Side-chain changes in a minibinder designed against an archease domain-containing protein

The target is an archease domain-containing protein from a Candidatus Rokubacteria bacterium.

Target sequence: MPARVRRPRVSQASDEGFRYLDVAADVGVEAWAPDLPGCFRQALRGLFSLIVPLDSVRPVETRELAAQGEPLDALLVQWLNEAIYLHDIEGFVLHDLELPEVGPARVHALLRGEAVDPTRHPRGLLVKAATFHDLALVQEPGRVTARVILDI

Starting binder sequence: HINYGAKMTRKDISLLFRLLNDAAGSLAALKVIDSVRKRIHKVYDRKGDDFTAEDIMDSLDEELAKVEDEGLREEVYDLFEEKLEEVIAAQ

Here is the predicted structure of the unmutated complex.
């Protein structure tokens, strides 16, 4: 019997957020916000929240996270993979970030967080990569939504 | 000249794909690289400490066999050879 691993937070009153989609053996992050920078921020928060709860992380270190690529949906994937690399190599875990600077072929943000500490951070999922599978980025007036499937 | 017997760790795989993703010149190349990454991760999960650079190139060959565009195959193959050699040299 598959256990219910997590419940998506669903609030249609919230103008920004993220939720999770169970896709066979993988996990999808669906993120939304009023604009493109907000949507990228929520996608990154969704990714890192799978690794450790954001509230368990102290915002004592700053890291720059940047990527290049086009079109915008591929740029999001590249940026999330830079985050996975940052975690894999440096053990960085996220508390939060300010709104990213998002151009048509480039994104940049400053992340606040710390190196993972097994004594303080609950163990979450191992995320292997952000993928192009069922990738979606939809821009509407006052609302941007993204879906990225993560290989776990 | 690639040492195909070189053992490859999870961090080596992460570095390899960061280098490949940075160097890819098109979305088509990025998608092929991602399909190879998925195969490599499955092989790594099975082999663990026995995983080598040969497994990477074998996985690449298997995924490139599905790619009809000869130019794309050559582009991705050359990228893998170049970046894999770089990762092994950095070990």
């Amino acid at each position: 019997m598959p256990a219910r691993v997590r419940r998506p937070r669903v609030s249609q009153a919230s103008d920004e957020g993220f939720r999770y989609l169970d896709v066979a053996a993988d996990v999808g992050v669906e993120a939304w916000a009023p604009d493109l920078p907000g949507c990228f921020r929520q996608a990154l928060r969704g990714l890192f929240s799978l690794i450790v709860p954001l509230d368990s992380v102290r915002p004592v270190e700053t890291r720059e996270l940047a990527a290049q690529g086009e079109p915008l949906d591929a740029l999001l994937v590249q940026w999330l993979n830079e985050a996975i690399y940052l975690h894999d190599i440096e053990g960085f875990v996220l508390h939060d970030l300010e709104l990213p600077e998002v151009g048509p072929a480039r994104v940049h943000a400053l992340l606040r967080g710390e190196a993972v500490d097994p004594t303080r951070h609950p163990r979450g999922l191992l995320v292997k990569a952000a993928t192009f599978h069922d990738l979606a980025l939809v821009q509407e007036p006052g609302r941007v939504t993204a879906r990225v499937i993560l290989d776990i | 000249h690639i040492n195909y017997g070189a053992k490859m760790t999870r961090k080596d795989i992460s570095l390899l794909f960061r280098l490949l993703n940075d160097a890819a010149g098109s979305l088509a190349a990025l998608k092929v690289i991602d399909s190879v990454r998925k195969r490599i991760h499955k092989v790594y999960d099975r082999k663990g400490d026995d995983f080598t650079a040969e497994d990477i190139m074998d996985s690449l060959d298997e995924e490139l066999a599905k790619v009809e565009d000869e130019g794309l195959r050559e582009e991705v193959y050359d990228l893998f050879e170049e970046k894999l050699e770089e990762v092994i040299a950095a070990q």

Nothing here was measured, as every structure and every effect on binding comes from a computational prediction.

The first trial mutates binder Asp22 to Asn in helix 1 and Arg37 to Trp in helix 2, and the design ranks about the same. Asn22 only grazes target Glu82. Arg37 lay against target Ala129 and formed a salt bridge with Asp151, whereas Trp only brushes Lys128 and Ala129. New contacts from binder Phe17 to target Asn81 and Ala129 may offset that loss. Neither mutation is kept.

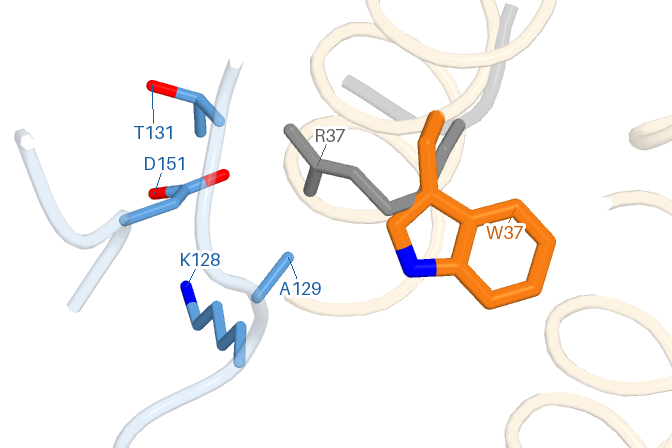
Arg37 to Trp near target Lys128, Ala129 and Asp151, with the old side chain in gray, the new one in orange and target residues in blue. Throughout, dashed lines are the polar contacts of just the one model drawn; the text counts only contacts that most of the models share.

Mutating Leu15 to Met and Arg18 to Tyr, both in helix 1, is predicted to diminish binding sharply. Both positions still rest on target Tyr85, and Tyr18 still touches Glu82, but a neutral ring cannot reproduce the arginine's salt bridge to that glutamate. This may contribute, although Met15 could share the responsibility. The starting design stands.

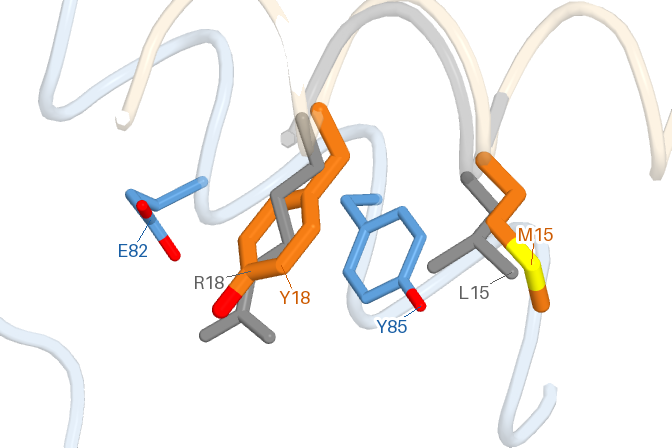
Arg18 to Tyr and Leu15 to Met beside target Glu82 and Tyr85.

With Asp22 to Leu and Asp34 to Glu, the design ranks better. Leu22 has little contact with target Glu82, but it removes a negative charge from that acid's vicinity. In helix 2, Asp34 touched only Phe132 of a target loop, while the longer Glu also reaches Thr131 and hydrogen bonds to the Phe132 backbone. Elsewhere, binder Arg10 gains a salt bridge to target Asp88 and a hydrogen bond to the Val127 backbone, and binder Leu15 shifts from Tyr85 to Ile89. Either mutation could be responsible, and both enter the best design so far.

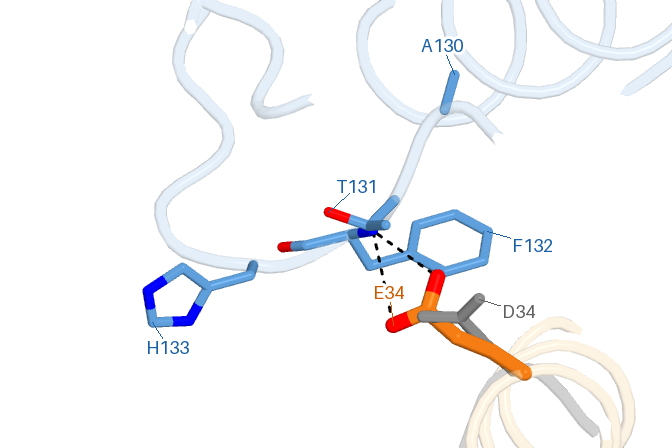
Asp34 to Glu beside target Thr131 and Phe132.

Leu15 to Val together with Leu30 to Glu ranks far worse. The shorter Val15 makes only glancing contact with target Tyr85 and Ile89. In helix 2, Leu30 sat against target Gln78 and Phe132, which Glu hardly meets, plausibly because a carboxylate is a poor partner for a phenyl ring. Binder Asn21 also loses its backbone hydrogen bond with Gln78. Both leucines stay.

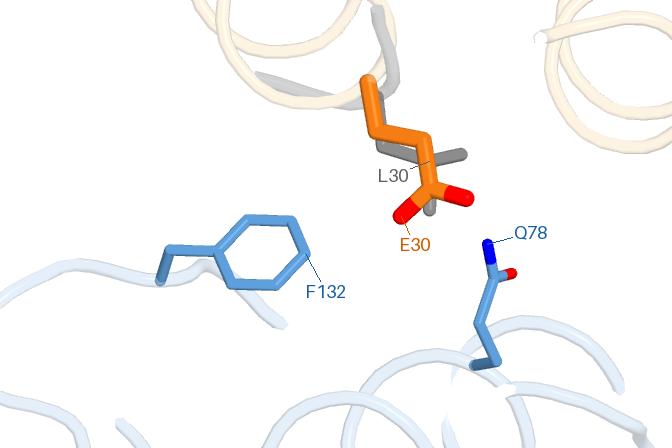
Leu30 to Glu near target Gln78 and Phe132.

The next trial, Ser14 to Ile with His41 to Asp, is predicted to diminish binding. In helix 1, Ile14 adds contact with target Ile89 but gives up the serine's hydrogen bond to Asp88, and binder Arg10 loses its polar contacts. In helix 2, Asp41 still touches target Lys128 but brings a negative charge close to Asp151, where repulsion is likely. The pair is discarded.

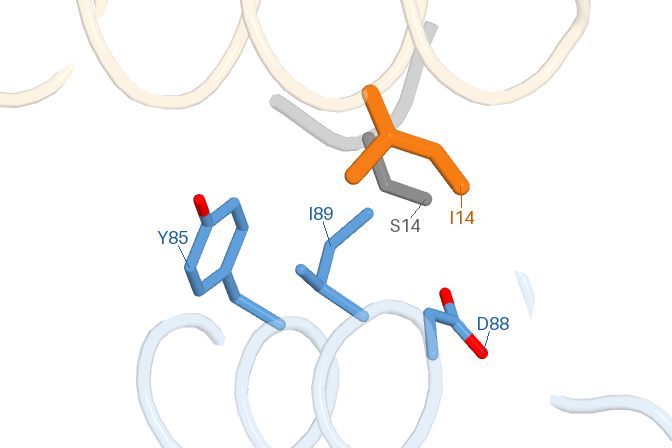
Ser14 to Ile beside target Tyr85, Asp88 and Ile89.

When Lys11 is changed to Gln and Arg37 to Ala, the design ranks far worse, and it is dropped. The binder can no longer be placed reliably, so only the old contacts offer clues. Lys11, in helix 1, lay against target Ile89, and Arg37 reached Ala129 and Asp151 on the target's strands. A methyl group probably cannot fill the arginine's place.

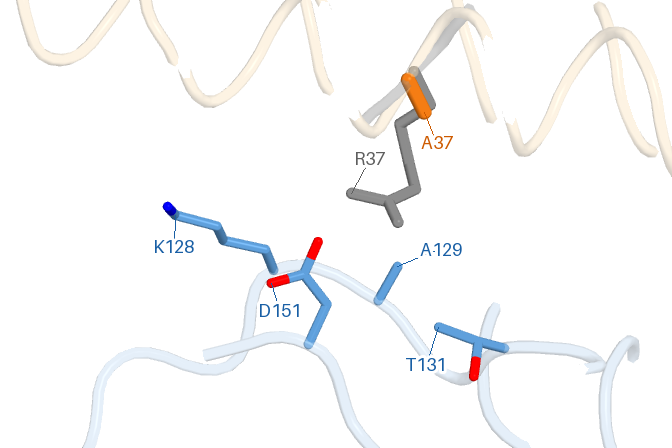
Arg37 to Ala near target Ala129 and Asp151, with the variant overlaid on the earlier design's pose.

Arg10 to Leu with Arg18 to Met is predicted to diminish binding greatly, again leaving the binder's position uncertain. These helix 1 arginines formed salt bridges with Asp88 and Glu82, respectively, on the target's helix. Removing both positive charges at once may leave that acidic surface poorly matched, and the variant is set aside.

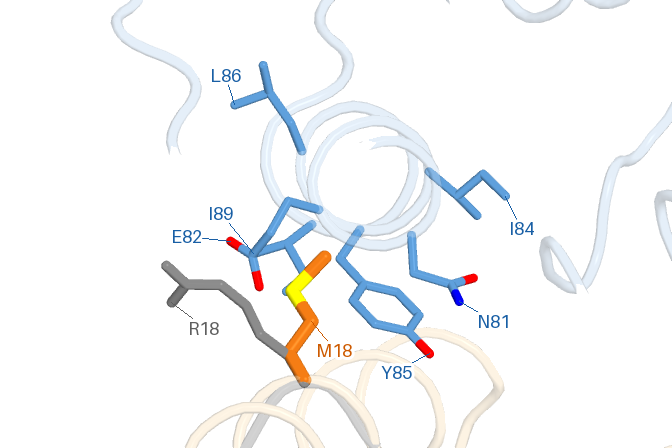
Arg18 to Met near target Glu82 and Tyr85, with the variant overlaid on the earlier design's pose.

Two conservative mutations in helix 2, Leu27 to Met and Arg37 to Lys, give a design that ranks far worse. Met27 retains contact with target Phe132. Lys37 still meets Ala129 but no longer pairs with Asp151, suggesting that positive charge alone does not replace arginine's reach and broad tip. Binder Arg10 also loses its hold on target Asp88, Leu126 and Val127. Neither mutation is retained.

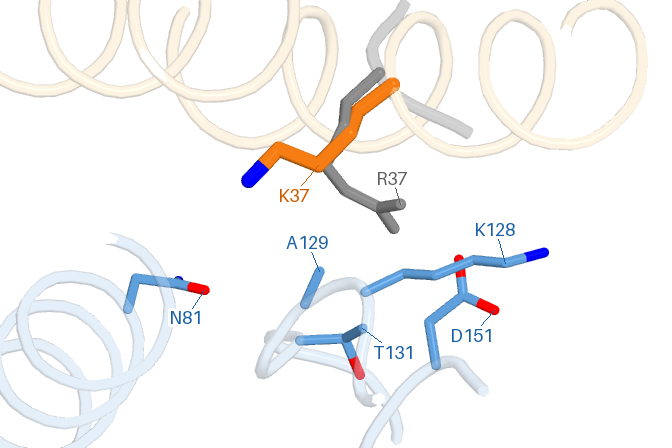
Arg37 to Lys near target Ala129 and Asp151.

Arg10 to Tyr combined with Leu22 to Arg is predicted to boost binding. Tyr10 still lies against target Leu126, although the bonds to Asp88 and Val127 are gone. Where Leu22 only skimmed target Glu82, Arg22 forms a salt bridge, joining the one from binder Arg18, which now also touches Ile89. The new charge pair is a plausible source of the gain, though its effect is not isolated. This becomes the best design so far.

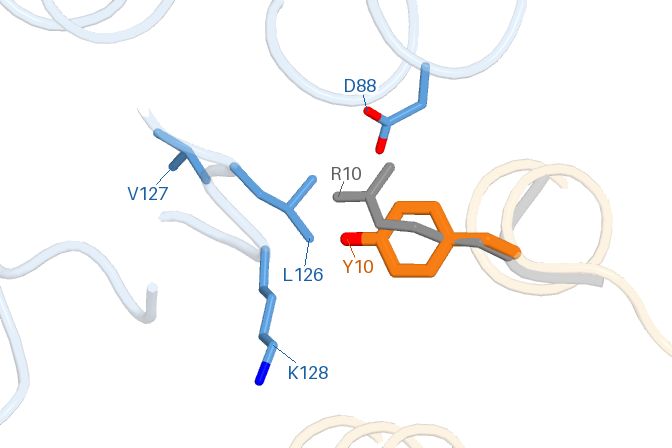
Arg10 to Tyr near target Asp88, Leu126 and Val127.

Changing Arg18 to Met and His41 to Glu makes the design rank worse. Met18 preserves contact with target Tyr85 and Ile89 but cannot form the salt bridge to Glu82. Glu41 stays against target Lys128, and binder Tyr10 slips from Leu126 to Asp88. The loss is milder than in the earlier Met18 variant, perhaps because Arg22 now offers Glu82 another partner. Both mutations are rejected.

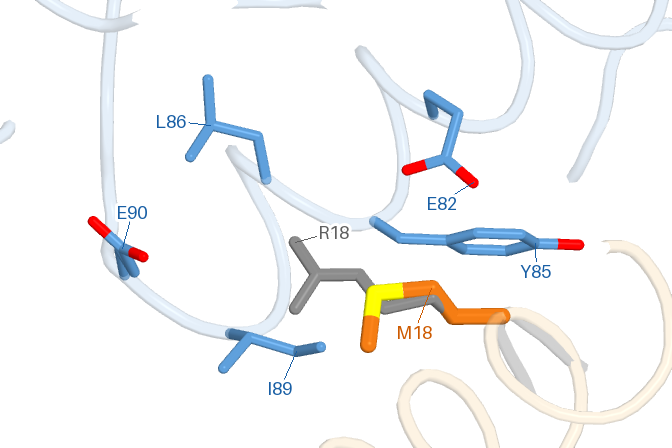
Arg18 to Met beside target Glu82, Tyr85 and Ile89.

For Leu30 to Ile with Glu34 to Lys, the prediction is greatly diminished binding, with no dependable placement of the binder. Both original residues touched target Phe132. Ile branches closer to the backbone than Leu and may fit differently, while Lys reverses the charge and cannot accept a backbone hydrogen bond as Glu can. The best design so far is unchanged.

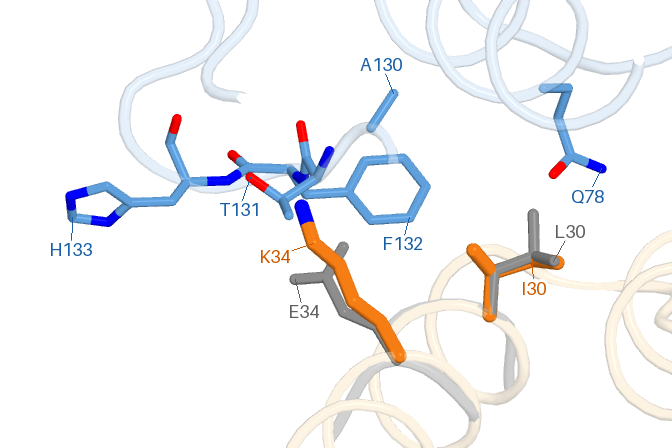
Glu34 to Lys and Leu30 to Ile near target Gln78, Thr131 and Phe132, with the variant overlaid on the earlier design's pose.

Pairing Glu34 to Lys with Arg37 to Gln ranks far worse as well, and the arrangement of the complex is again unclear. These mutations remove the groups that bonded helix 2 to the target's Phe132 backbone and Asp151. Two large losses with Lys34 cast suspicion on it, though it is never tested alone. Glu34 and Arg37 remain.

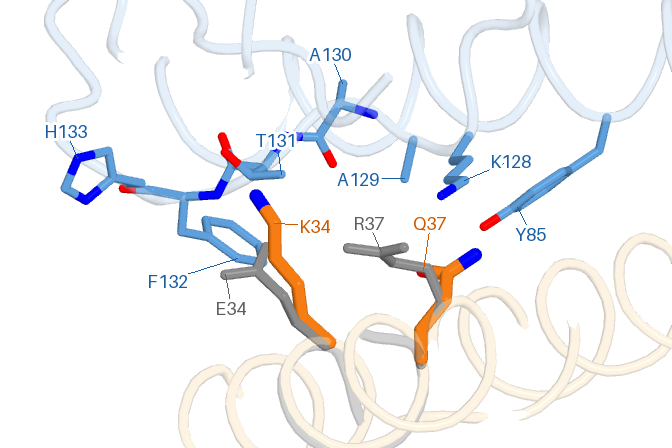
Glu34 to Lys and Arg37 to Gln near target Ala129, Thr131 and Phe132, with the variant overlaid on the earlier design's pose.

Ser14 to Ala and Leu19 to Lys, both in helix 1, leave predicted binding essentially unchanged. Ala14 touches target Tyr85, Asp88 and Ile89 without the serine's hydrogen bond, which therefore seems dispensable. Neither residue at binder position 19 makes lasting contact with the target. Binder Arg18 exchanges its salt bridge to Glu82 for simple contact, a loss that Arg22 may cushion. The mutations are not carried forward.

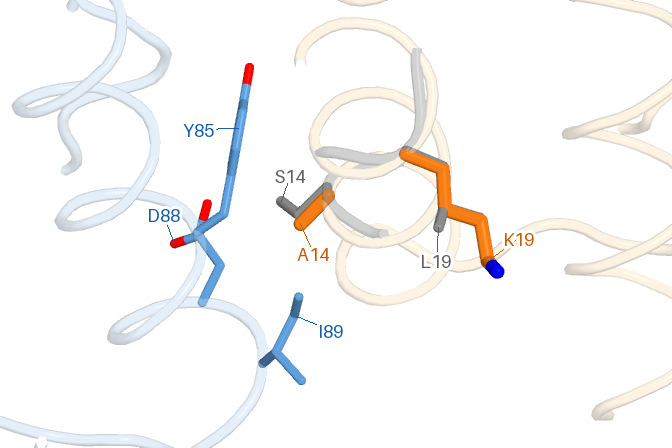
Ser14 to Ala and Leu19 to Lys, shown with target Tyr85, Asp88 and Ile89.

A design carrying Leu15 to Trp and Arg37 to Val ranks far worse and is not kept. Trp15 maintains contact with target Ile89, but binder Arg18 loses its own, perhaps displaced by the bulky ring. Val37 is apparently too short to engage the target, leaving Ala129 and Asp151 without the arginine's contacts.

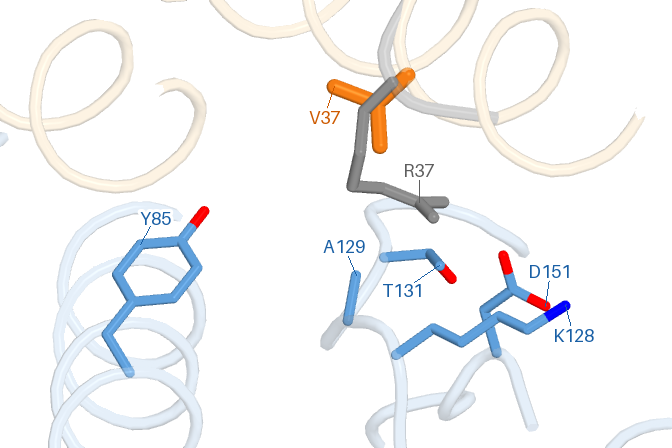
Arg37 to Val near target Ala129 and Asp151.

Mutating Arg18 to Glu and Leu30 to Gln is predicted to diminish binding severely, and no reliable complex emerges. Glu18 would face target Glu82 with a like charge, and Gln30 would put a polar amide where leucine met Gln78 and Phe132. Either could be disruptive, and neither is adopted.

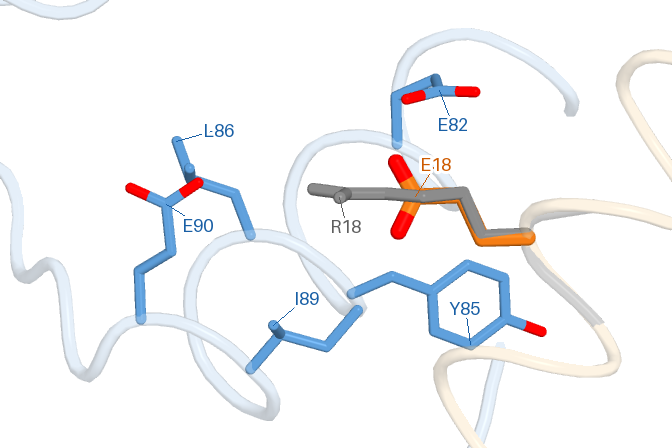
Arg18 to Glu near target Glu82 and Tyr85, with the variant overlaid on the earlier design's pose.

The best design overall differs from the start by Arg10 to Tyr, Asp22 to Arg (by way of Leu) and Asp34 to Glu. It ranks far better than the starting binder, and its interface is predicted with confidence.

Final binder sequence: HINYGAKMTYKDISLLFRLLNRAAGSLAALKVIESVRKRIHKVYDRKGDDFTAEDIMDSLDEELAKVEDEGLREEVYDLFEEKLEEVIAAQ

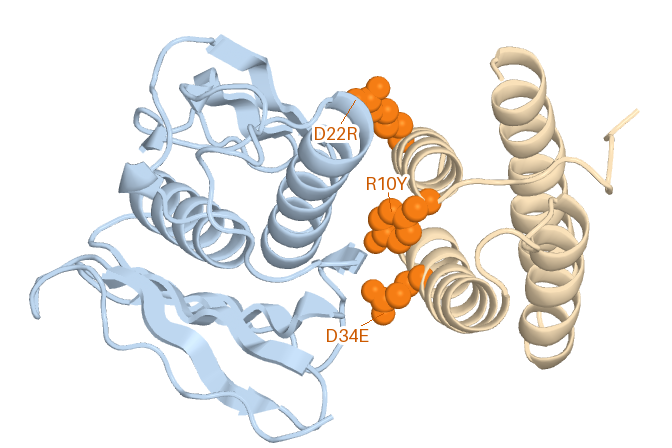
The whole final complex, with the target in pale blue, the binder in pale orange and the side chains that differ from the start as orange spheres.

Because the mutations come in pairs, preferences at single positions are inferences. Along binder helix 1, the predictions favor arginines at 18 and 22 facing target Glu82, Leu15 against Ile89, and a small residue, Ser or Ala, at 14 beside Tyr85 and Asp88. Position 10 accommodates Tyr against target Leu126 without needing a salt bridge. Along helix 2, they favor leucines at 27 and 30 on target Phe132, Glu34 bonding to its backbone, and Arg37 spanning Ala129 and Asp151. At 37, only the similarly large Trp is tolerated, so size may matter as well as charge. The predictions argue against acids at binder positions 18 and 41, polar residues at 30, lysine at 34, and smaller side chains at 37.